Interviewer: The target is a DUF3630 family protein from Aeromonas, possibly one domain of it: MDEASGTLLLAHHNLDWDNFPALAAGLLDEWELELLLQDSGADRHSWQLGFEGTRIWLHFEHYSGCWLSADDEEGRATLRWLSQRYKD

The starting binder is a nanobody, numbered sequentially along its chain: EVQLVESGGGLVQPGGSLRLSCAASGVTSSNSIMGWFRQAPGKGREFVATHRRNEYYERTNYADSVKGRFTISRDNAGNSVYLQMNSLRAEDTAVYYCLFIYYPSPDSSRPKIYWGQGTQVTVSS

The predicted pose of the binder on its target:
């Protein structure tokens, strides 16, 4: 997890725009996250997710890959906790 | 109400084959994804394969660990998905879960996500 930017890079081989929803569904199930909203463009996805009352973002861009981010400190703390809980 | 019915699991020797099936009922959509994940004991669910269909194209994707051995296919009506598993190895042992994602309206802001109950695949000599 990159603490300076508050982002968590997710490594997925063969991830693309078409299979992103399936891989995201797997993540939501494993990490017990709730899908709140989806906003997808031609080469990107942005899913707003809920975890115990906080909001975080799951992003996909073809050249950048897939990552989680948060807009506030509560969301960043949630990402830190999730990254430690599911690191192994 | 959407229901997913999985079948085709079982016990097979290394090098053998199995064919998994998953039938979705209670919905029809021109924009959907069906696929398979698997979960070995003590691990999270691992992506295996997907078949995406919309009004313009169909596309399949596979995990690197199964490419060349597994083939995903989907019937013409789009309500059933199949996974042909060949050249099975011990590491393929897992519960295999069917995944169905569809977009019920032009307001695609909330796809619907459904999981099957799982079917056990065991590869052992």
């Amino acid at each position: 997890m990159d603490e300076a930017s508050g982002t968590l890079l997710l490594a997925h081989h063969n991830l693309d725009w078409d299979n992103f929803p399936a891989l995201a569904a797997g993540l939501l199930d494993e990490w017990e996250l709730e899908l709140l909203l989806q906003d997808s463009g031609a080469d990107r996805h942005s899913w707003q997710l809920g975890f115990e009352g906080t909001r975080i973002w799951l992003h996909f861009e073809h050249y950048s890959g897939c990552w989680l981010s948060a807009d506030d400190e509560e969301g960043r703390a949630t990402l830190r906790w999730l990254s430690q809980r599911y690191k192994d | 109400e959407v229901q997913l019915v999985e079948s085709g699991g079982g016990l097979v020797q290394p090098g053998g084959s199995l064919r998994l099936s998953c039938a979705a009922s209670g919905v029809t959509s021109s924009n959907s994804i069906m696929g398979w994940f698997r979960q070995a004991p003590g691990k999270g669910r691992e992506f295996v394969a997907t078949h995406r269909r919309n009004e313009y194209y169909e596309r399949t994707n596979y995990a690197d660990s199964v490419k060349g051995r597994f083939t995903i296919s989907r019937d013409n009506a789009g309500n059933s998905v199949y996974l042909q598993m060949n050249s099975l190895r011990a590491e393929d042992t897992a519960v295999y879960y069917c995944l169905f994602i569809y977009y019920p309206s032009p307001d695609s802001s909330r796809p619907k996500i459904y999981w099957g109950q799982g079917t056990q695949v065991t590869v052992s000599s």

Designer: Every structure and binding outcome here comes from a prediction, not a measurement.

Interviewer: The first mutant is T50Y, in the binder's CDR2, where threonine only grazes target N19 and A22. Is that bad news for predicted binding?

Designer: Yes, it suffers badly, and the binder has no reliable placement. A tyrosine ring is probably too large for this spot facing the target's helix.

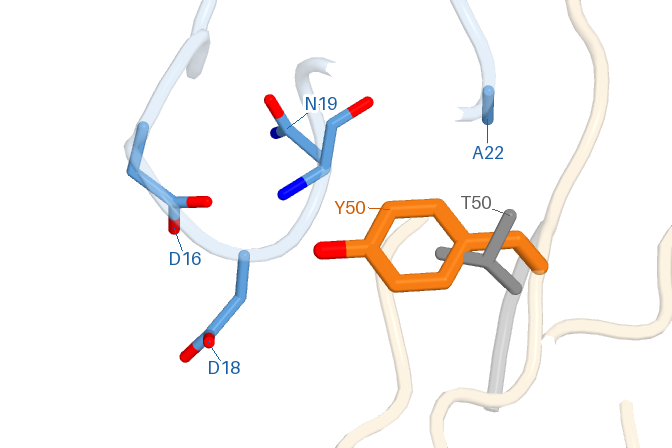
T50Y near target N19 and A22, with the old side chain gray, the new one orange and target residues blue. In every panel, a dashed line is a polar contact in that particular model; only those that persist from model to model count as bonds in the text.

Interviewer: In CDR3, I101 rests against target P21. Tell me plainly whether I101L helps or harms.

Designer: It helps predicted binding, and this becomes the working design. Leucine keeps the P21 contact, while binder I33 reaches target A22, and binder R59 and N61 reach target D16. Some packing elsewhere is lost. Moving the side chain's branch point may let the whole face settle better.

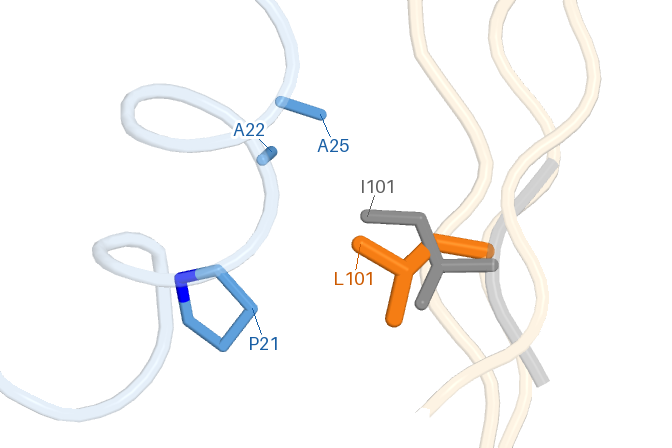
I101L beside target P21, A22 and A25.

Interviewer: Next is I33Y+I113F. I33, in CDR1, touches target P21 and A22, and I113, in CDR3, touches target A25. Is the effect enhancing, neutral or detrimental?

Designer: Strongly detrimental in the prediction, with no dependable complex. Both rings may crowd a helix face of small residues, but I can't separate their effects.

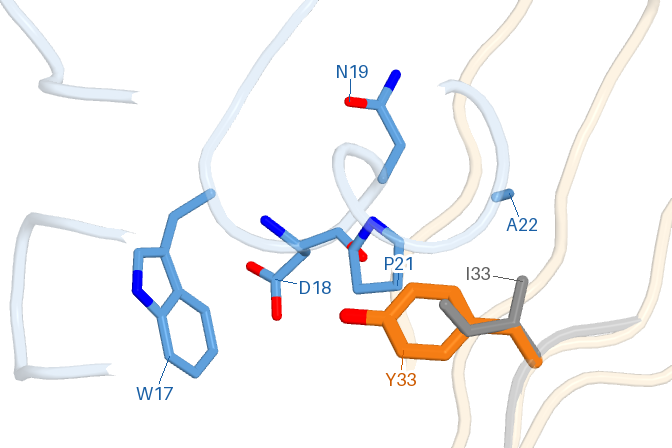
I33Y near target P21 and A22, with the mutant overlaid on the earlier design's pose.

Interviewer: Y57, in CDR2, touches and hydrogen-bonds to target D18. Y103, in CDR3, does the same with target Q38. Suppose Y57L+Y103Q is introduced. What happens?

Designer: Predicted binding weakens sharply, and the docking becomes uncertain. Leucine cannot hydrogen-bond through its side chain, and glutamine lacks a ring's broad surface. Either loss could matter.

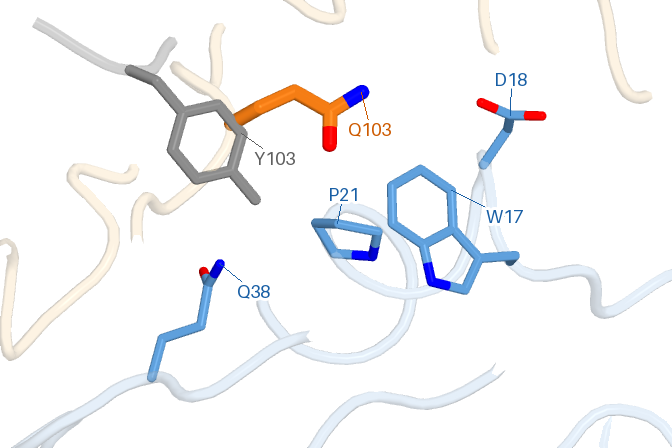
Y103Q near target Q38, with the mutant overlaid on the earlier design's pose.

Interviewer: Would Y57R+Y103D, replacing those same partners of target D18 and Q38, bind any differently from the working design?

Designer: Yes, far more weakly by prediction, again without a trustworthy pose. Arginine might seem a match for D18, but the pair removes both rings and brings a negative charge toward an acidic target. The cause stays unresolved.

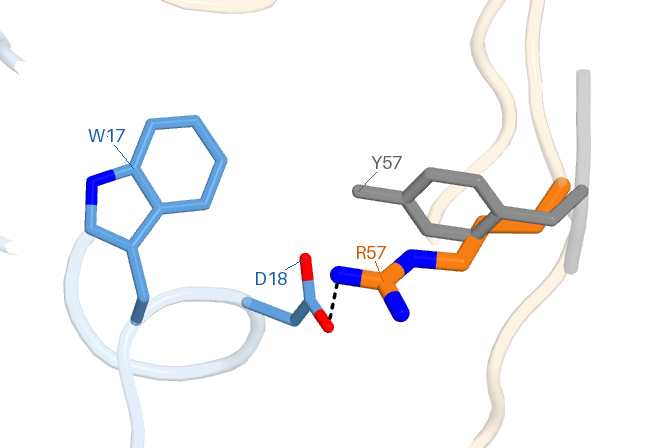
Y57R beside target W17 and D18.

Interviewer: L99, at the base of CDR3, lies against target A22. Is L99F bad news?

Designer: Yes, predicted binding falls steeply and no convincing arrangement emerges. Alanine lets a partner come close to the helix, and phenylalanine probably forces the surfaces apart.

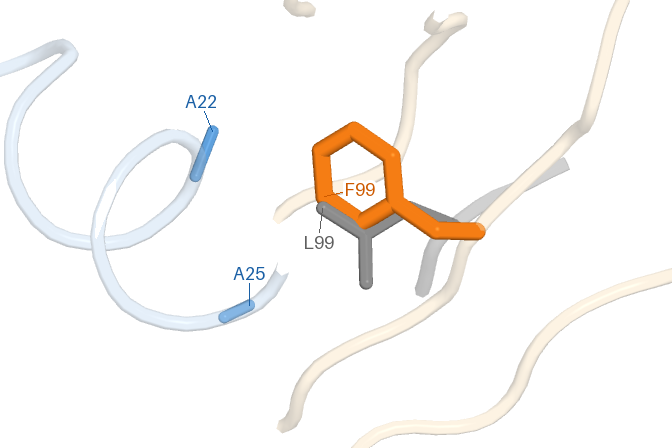
L99F facing target A22 and A25.

Interviewer: Now T50Y+R52T. T50 skims target N19 and A22. R52, also in CDR2, lies along target D18, forming a salt bridge and a hydrogen bond to its backbone. Does the pair help or harm?

Designer: It harms predicted binding severely, leaving the pose undetermined. T50Y does that alone, so we learn only that shortening R52 doesn't rescue it.

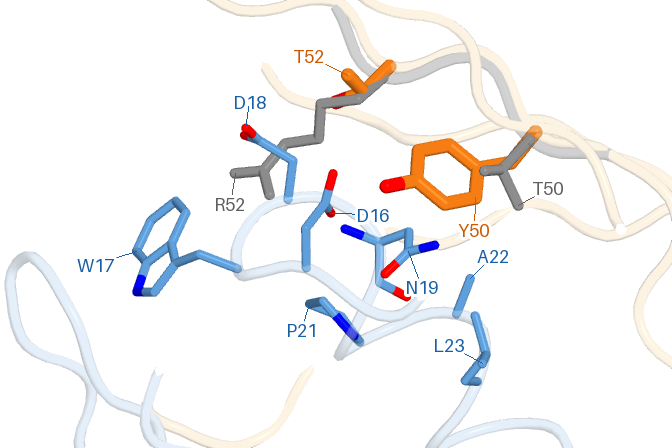
T50Y+R52T near target D18, N19 and A22, with the mutant overlaid on the earlier design's pose.

Interviewer: In CDR3, R110 hydrogen-bonds to the backbone of target L35 and touches L36, while P111 meets target L35 and W47. How do you classify R110W+P111L?

Designer: Detrimental to predicted affinity. W110 covers target L36, L37 and Q38. L111 touches target P21, Q38 and W47, and its backbone hydrogen-bonds to Q38. But binder R59 and N61 lose contacts with target D16, so the added bulk may shift the binder at the other side's expense.

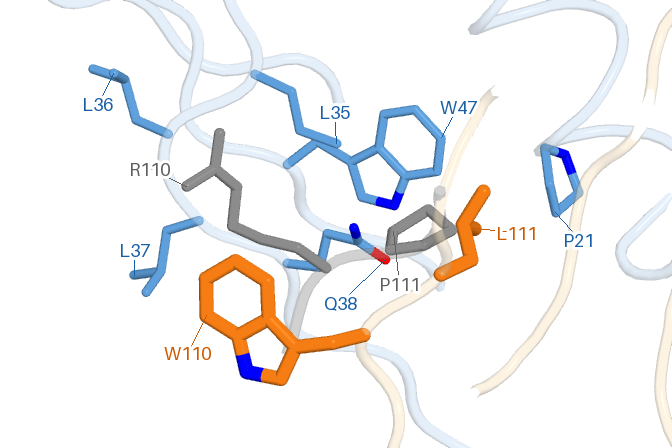
R110W+P111L among target P21, L35, L36, L37, Q38 and W47.

Interviewer: R59, in CDR2, forms salt bridges with target D16 and D18, and R110 sits by target L35 and L36. What would R59H+R110L do?

Designer: Binding is expected to improve, and both edits join the working design. H59 still touches both aspartates and hydrogen-bonds to D16. L110 spreads along the target strand from L35 to Q38. Binder N61 gains target N14, though binder Y103 and S109 lose hydrogen bonds to Q38. Leucine plausibly suits this greasy strand, but this mutant can't apportion the credit.

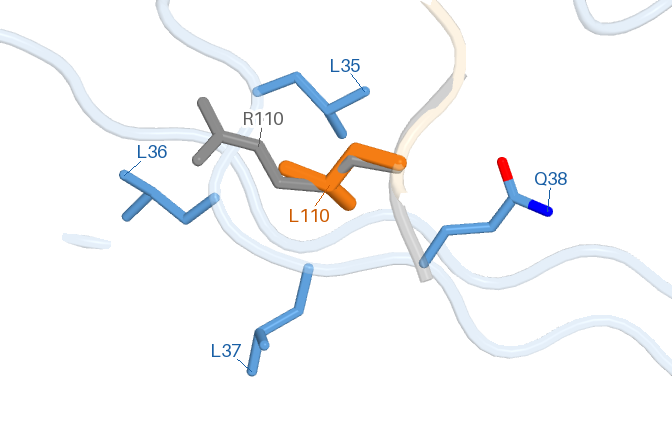
R110L along target L35, L36, L37 and Q38.

Interviewer: Back to T50 and its faint contact with target N19 and A22. Would T50L change anything?

Designer: Yes, modelled binding is weaker. Leucine presses against N19, but binder N61 loses target N14, and binder H59 loses its packing against target D16. Taken with T50Y, this suggests that larger residues here disturb their neighbours.

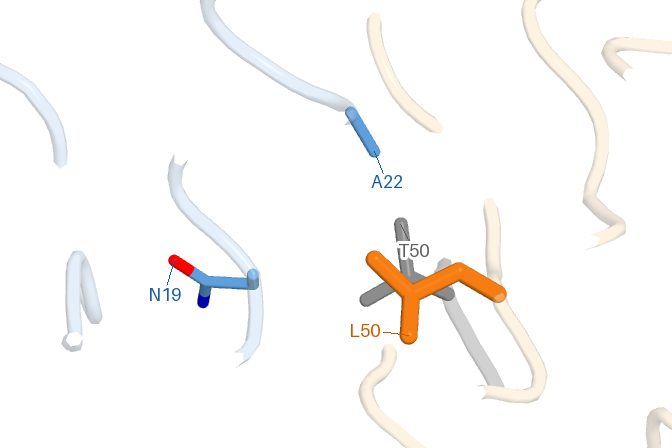
T50L beside target N19 and A22.

Interviewer: In CDR3, S109 has no lasting contact, and P111 touches target L35 and W47. Is S109E+P111V bad news?

Designer: No, good news: predicted binding rises, and the working design takes both. E109 only brushes target Q38. V111 keeps W47 and makes a backbone hydrogen bond to Q38. Replacing proline frees a backbone NH, which may explain the gain, although neither edit is tested alone.

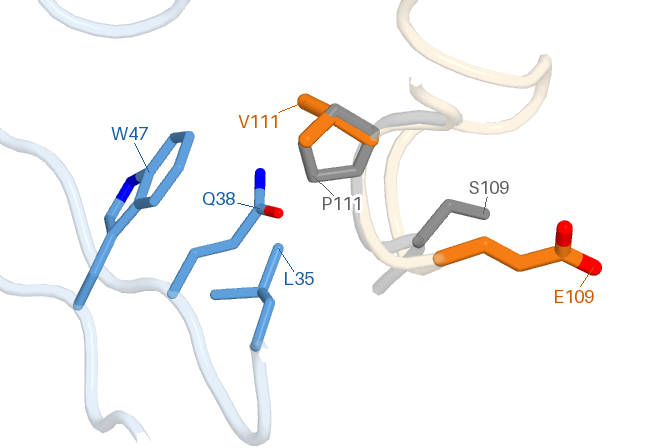
S109E+P111V near target L35, Q38 and W47.

Interviewer: L110 lies along target L35 through Q38. Does restoring arginine with L110R help or harm?

Designer: It harms predicted binding. Arginine touches L35 and makes a backbone hydrogen bond to Q38, but gives up L36 and L37. This isolates position 110 and suggests that leucine's nonpolar coverage of the strand is valuable.

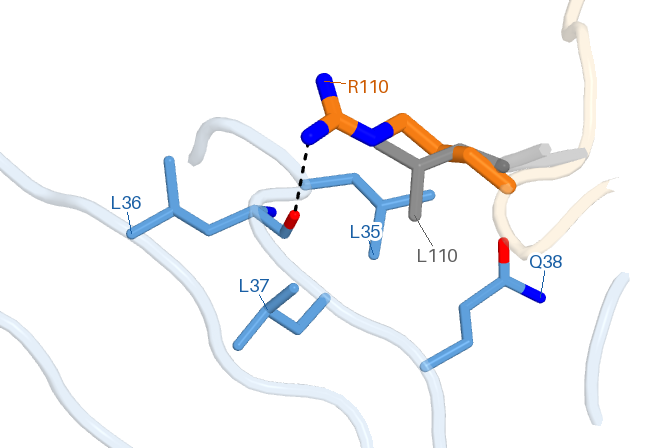
L110R beside target L35, L36, L37 and Q38.

Interviewer: L110R+I113Y changes that same strand-covering leucine, plus the isoleucine against target A25. Enhancing, neutral or detrimental?

Designer: Heavily detrimental, the prediction says. R110 is left with a hydrogen bond to the backbone of target L36. Y113 touches target A25 and L28, while binder framework residue F37 loses target G26. Since L110R alone costs less, tyrosine probably adds harm by wedging the binder off the helix.

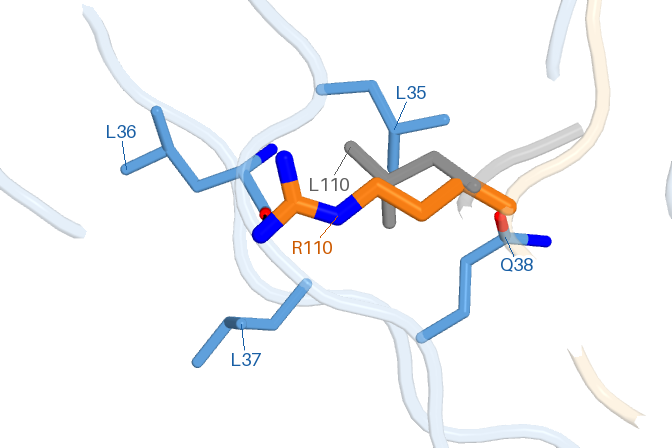
L110R by target L35, L36, L37 and Q38.

Interviewer: Suppose Y57M comes in alone, replacing the tyrosine that touches and hydrogen-bonds to target D18. What follows?

Designer: A large drop in predicted binding. Methionine finds no stable contact with the target. Tyrosine's rigid ring and hydroxyl apparently hold D18 in a way that a flexible, nonpolar chain cannot.

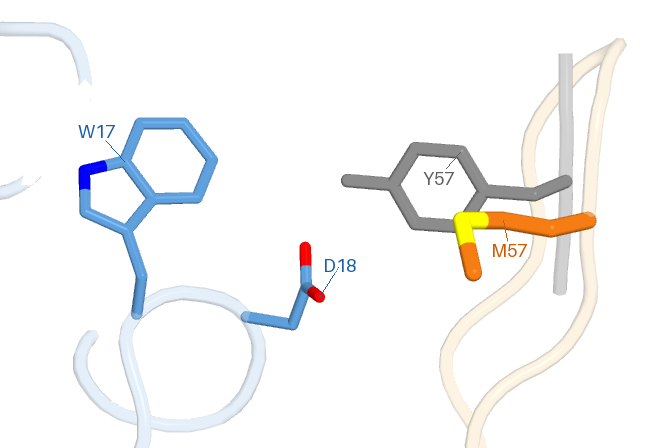
Y57M near target W17 and D18.

Interviewer: Would L110Y, replacing the leucine spanning target L35 to Q38, bind any differently?

Designer: Yes, it is predicted to bind much more weakly. Tyrosine touches only L37. Binder V111 loses its backbone bond to Q38, and binder S108 and E109 bond there instead. The ring seems to push the loop into a different alignment.

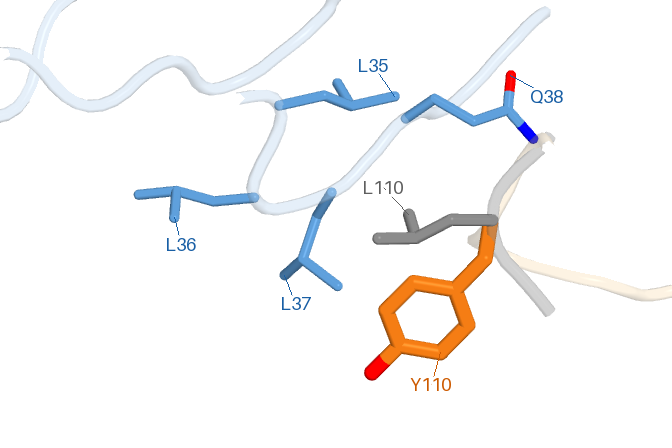
L110Y along target L35, L36, L37 and Q38.

Interviewer: Y57 holds target D18, while V111 touches target W47 and bonds to Q38 through its backbone. Is Y57R+V111I bad news?

Designer: Yes, predicted binding suffers. R57 forms a salt bridge with D18 in place of tyrosine's packing and hydrogen bond. I111 touches L35, Q38 and W47 but lacks the backbone bond. Either exchange could be responsible.

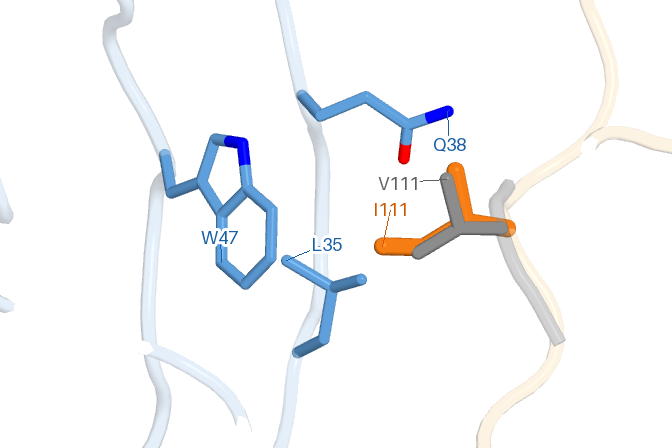
V111I among target L35, Q38 and W47.

Interviewer: L101 sits against target P21, and L110 against target L35 through Q38. Does L101V+L110Y help or harm?

Designer: It harms predicted binding greatly. The shorter V101 hardly reaches target P21 and A22, Y110 meets only Q38, and binder N61 loses target N19. L110Y is very costly by itself, so valine's share is unclear.

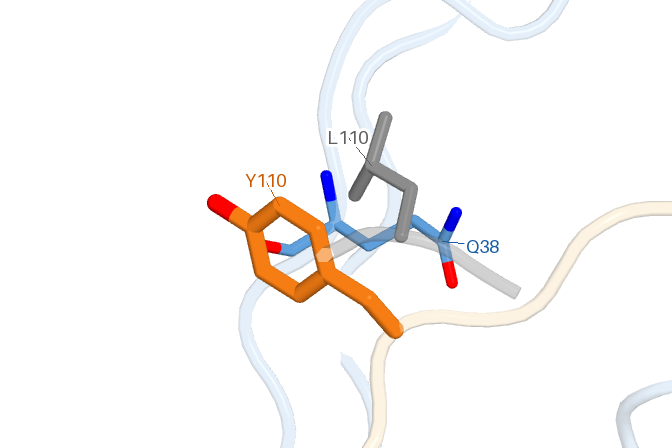
L110Y near target Q38, with the earlier binder overlaid on the new pose.

Interviewer: R52 grips target D18 through packing, a salt bridge and a bond to its backbone. How do you classify R52Y?

Designer: Strongly detrimental to predicted affinity, with no credible pose. Tyrosine cannot supply the positive charge, and its ring may fit poorly where arginine's flexible chain lies.

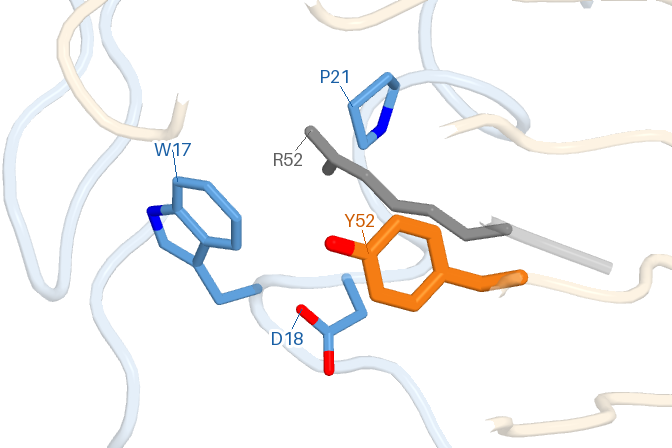
R52Y near target W17, D18 and P21.

Interviewer: Which design comes out best overall?

Designer: The one carrying R59H+I101L+S109E+R110L+P111V. Its modelled interface is confident, and it is predicted to bind far better than the start: EVQLVESGGGLVQPGGSLRLSCAASGVTSSNSIMGWFRQAPGKGREFVATHRRNEYYEHTNYADSVKGRFTISRDNAGNSVYLQMNSLRAEDTAVYYCLFLYYPSPDSELVKIYWGQGTQVTVSS

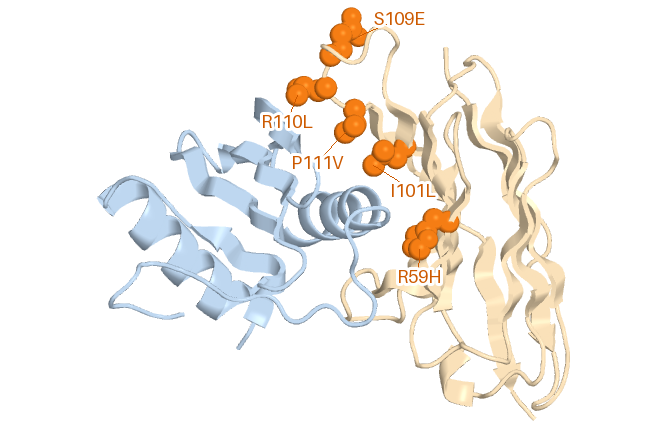
The final complex, with the target pale blue, the binder pale orange and side chains that differ from the start as orange spheres.

Interviewer: What does this target want from a binder?

Designer: At the acidic loop, the predictions favor arginine at binder 52 and tyrosine at 57, both holding target D18. Binder H59 and N61 hydrogen-bond to target D16, so a salt bridge from 59 appears dispensable. Binder Y62, D64 and K67 bond to target N14.

Against the helix, they favor medium aliphatic side chains, binder I33, L99, L101 and I113, over target P21, A22 and A25, with position 50 kept small. Framework residues F37, F47 and W115 also cover the helix, and R45 pairs with target D29, though none of these is varied.

Along the strand, they favor leucine at binder 110 across target L35 to Q38. The best design pairs it with valine at 111, touching target W47 and bonding through its backbone to Q38.

They argue against stripping away the partners of D18 and against adding bulk: every mutant here that introduces phenylalanine, tyrosine or tryptophan is predicted to bind worse, even when the ring makes new contacts.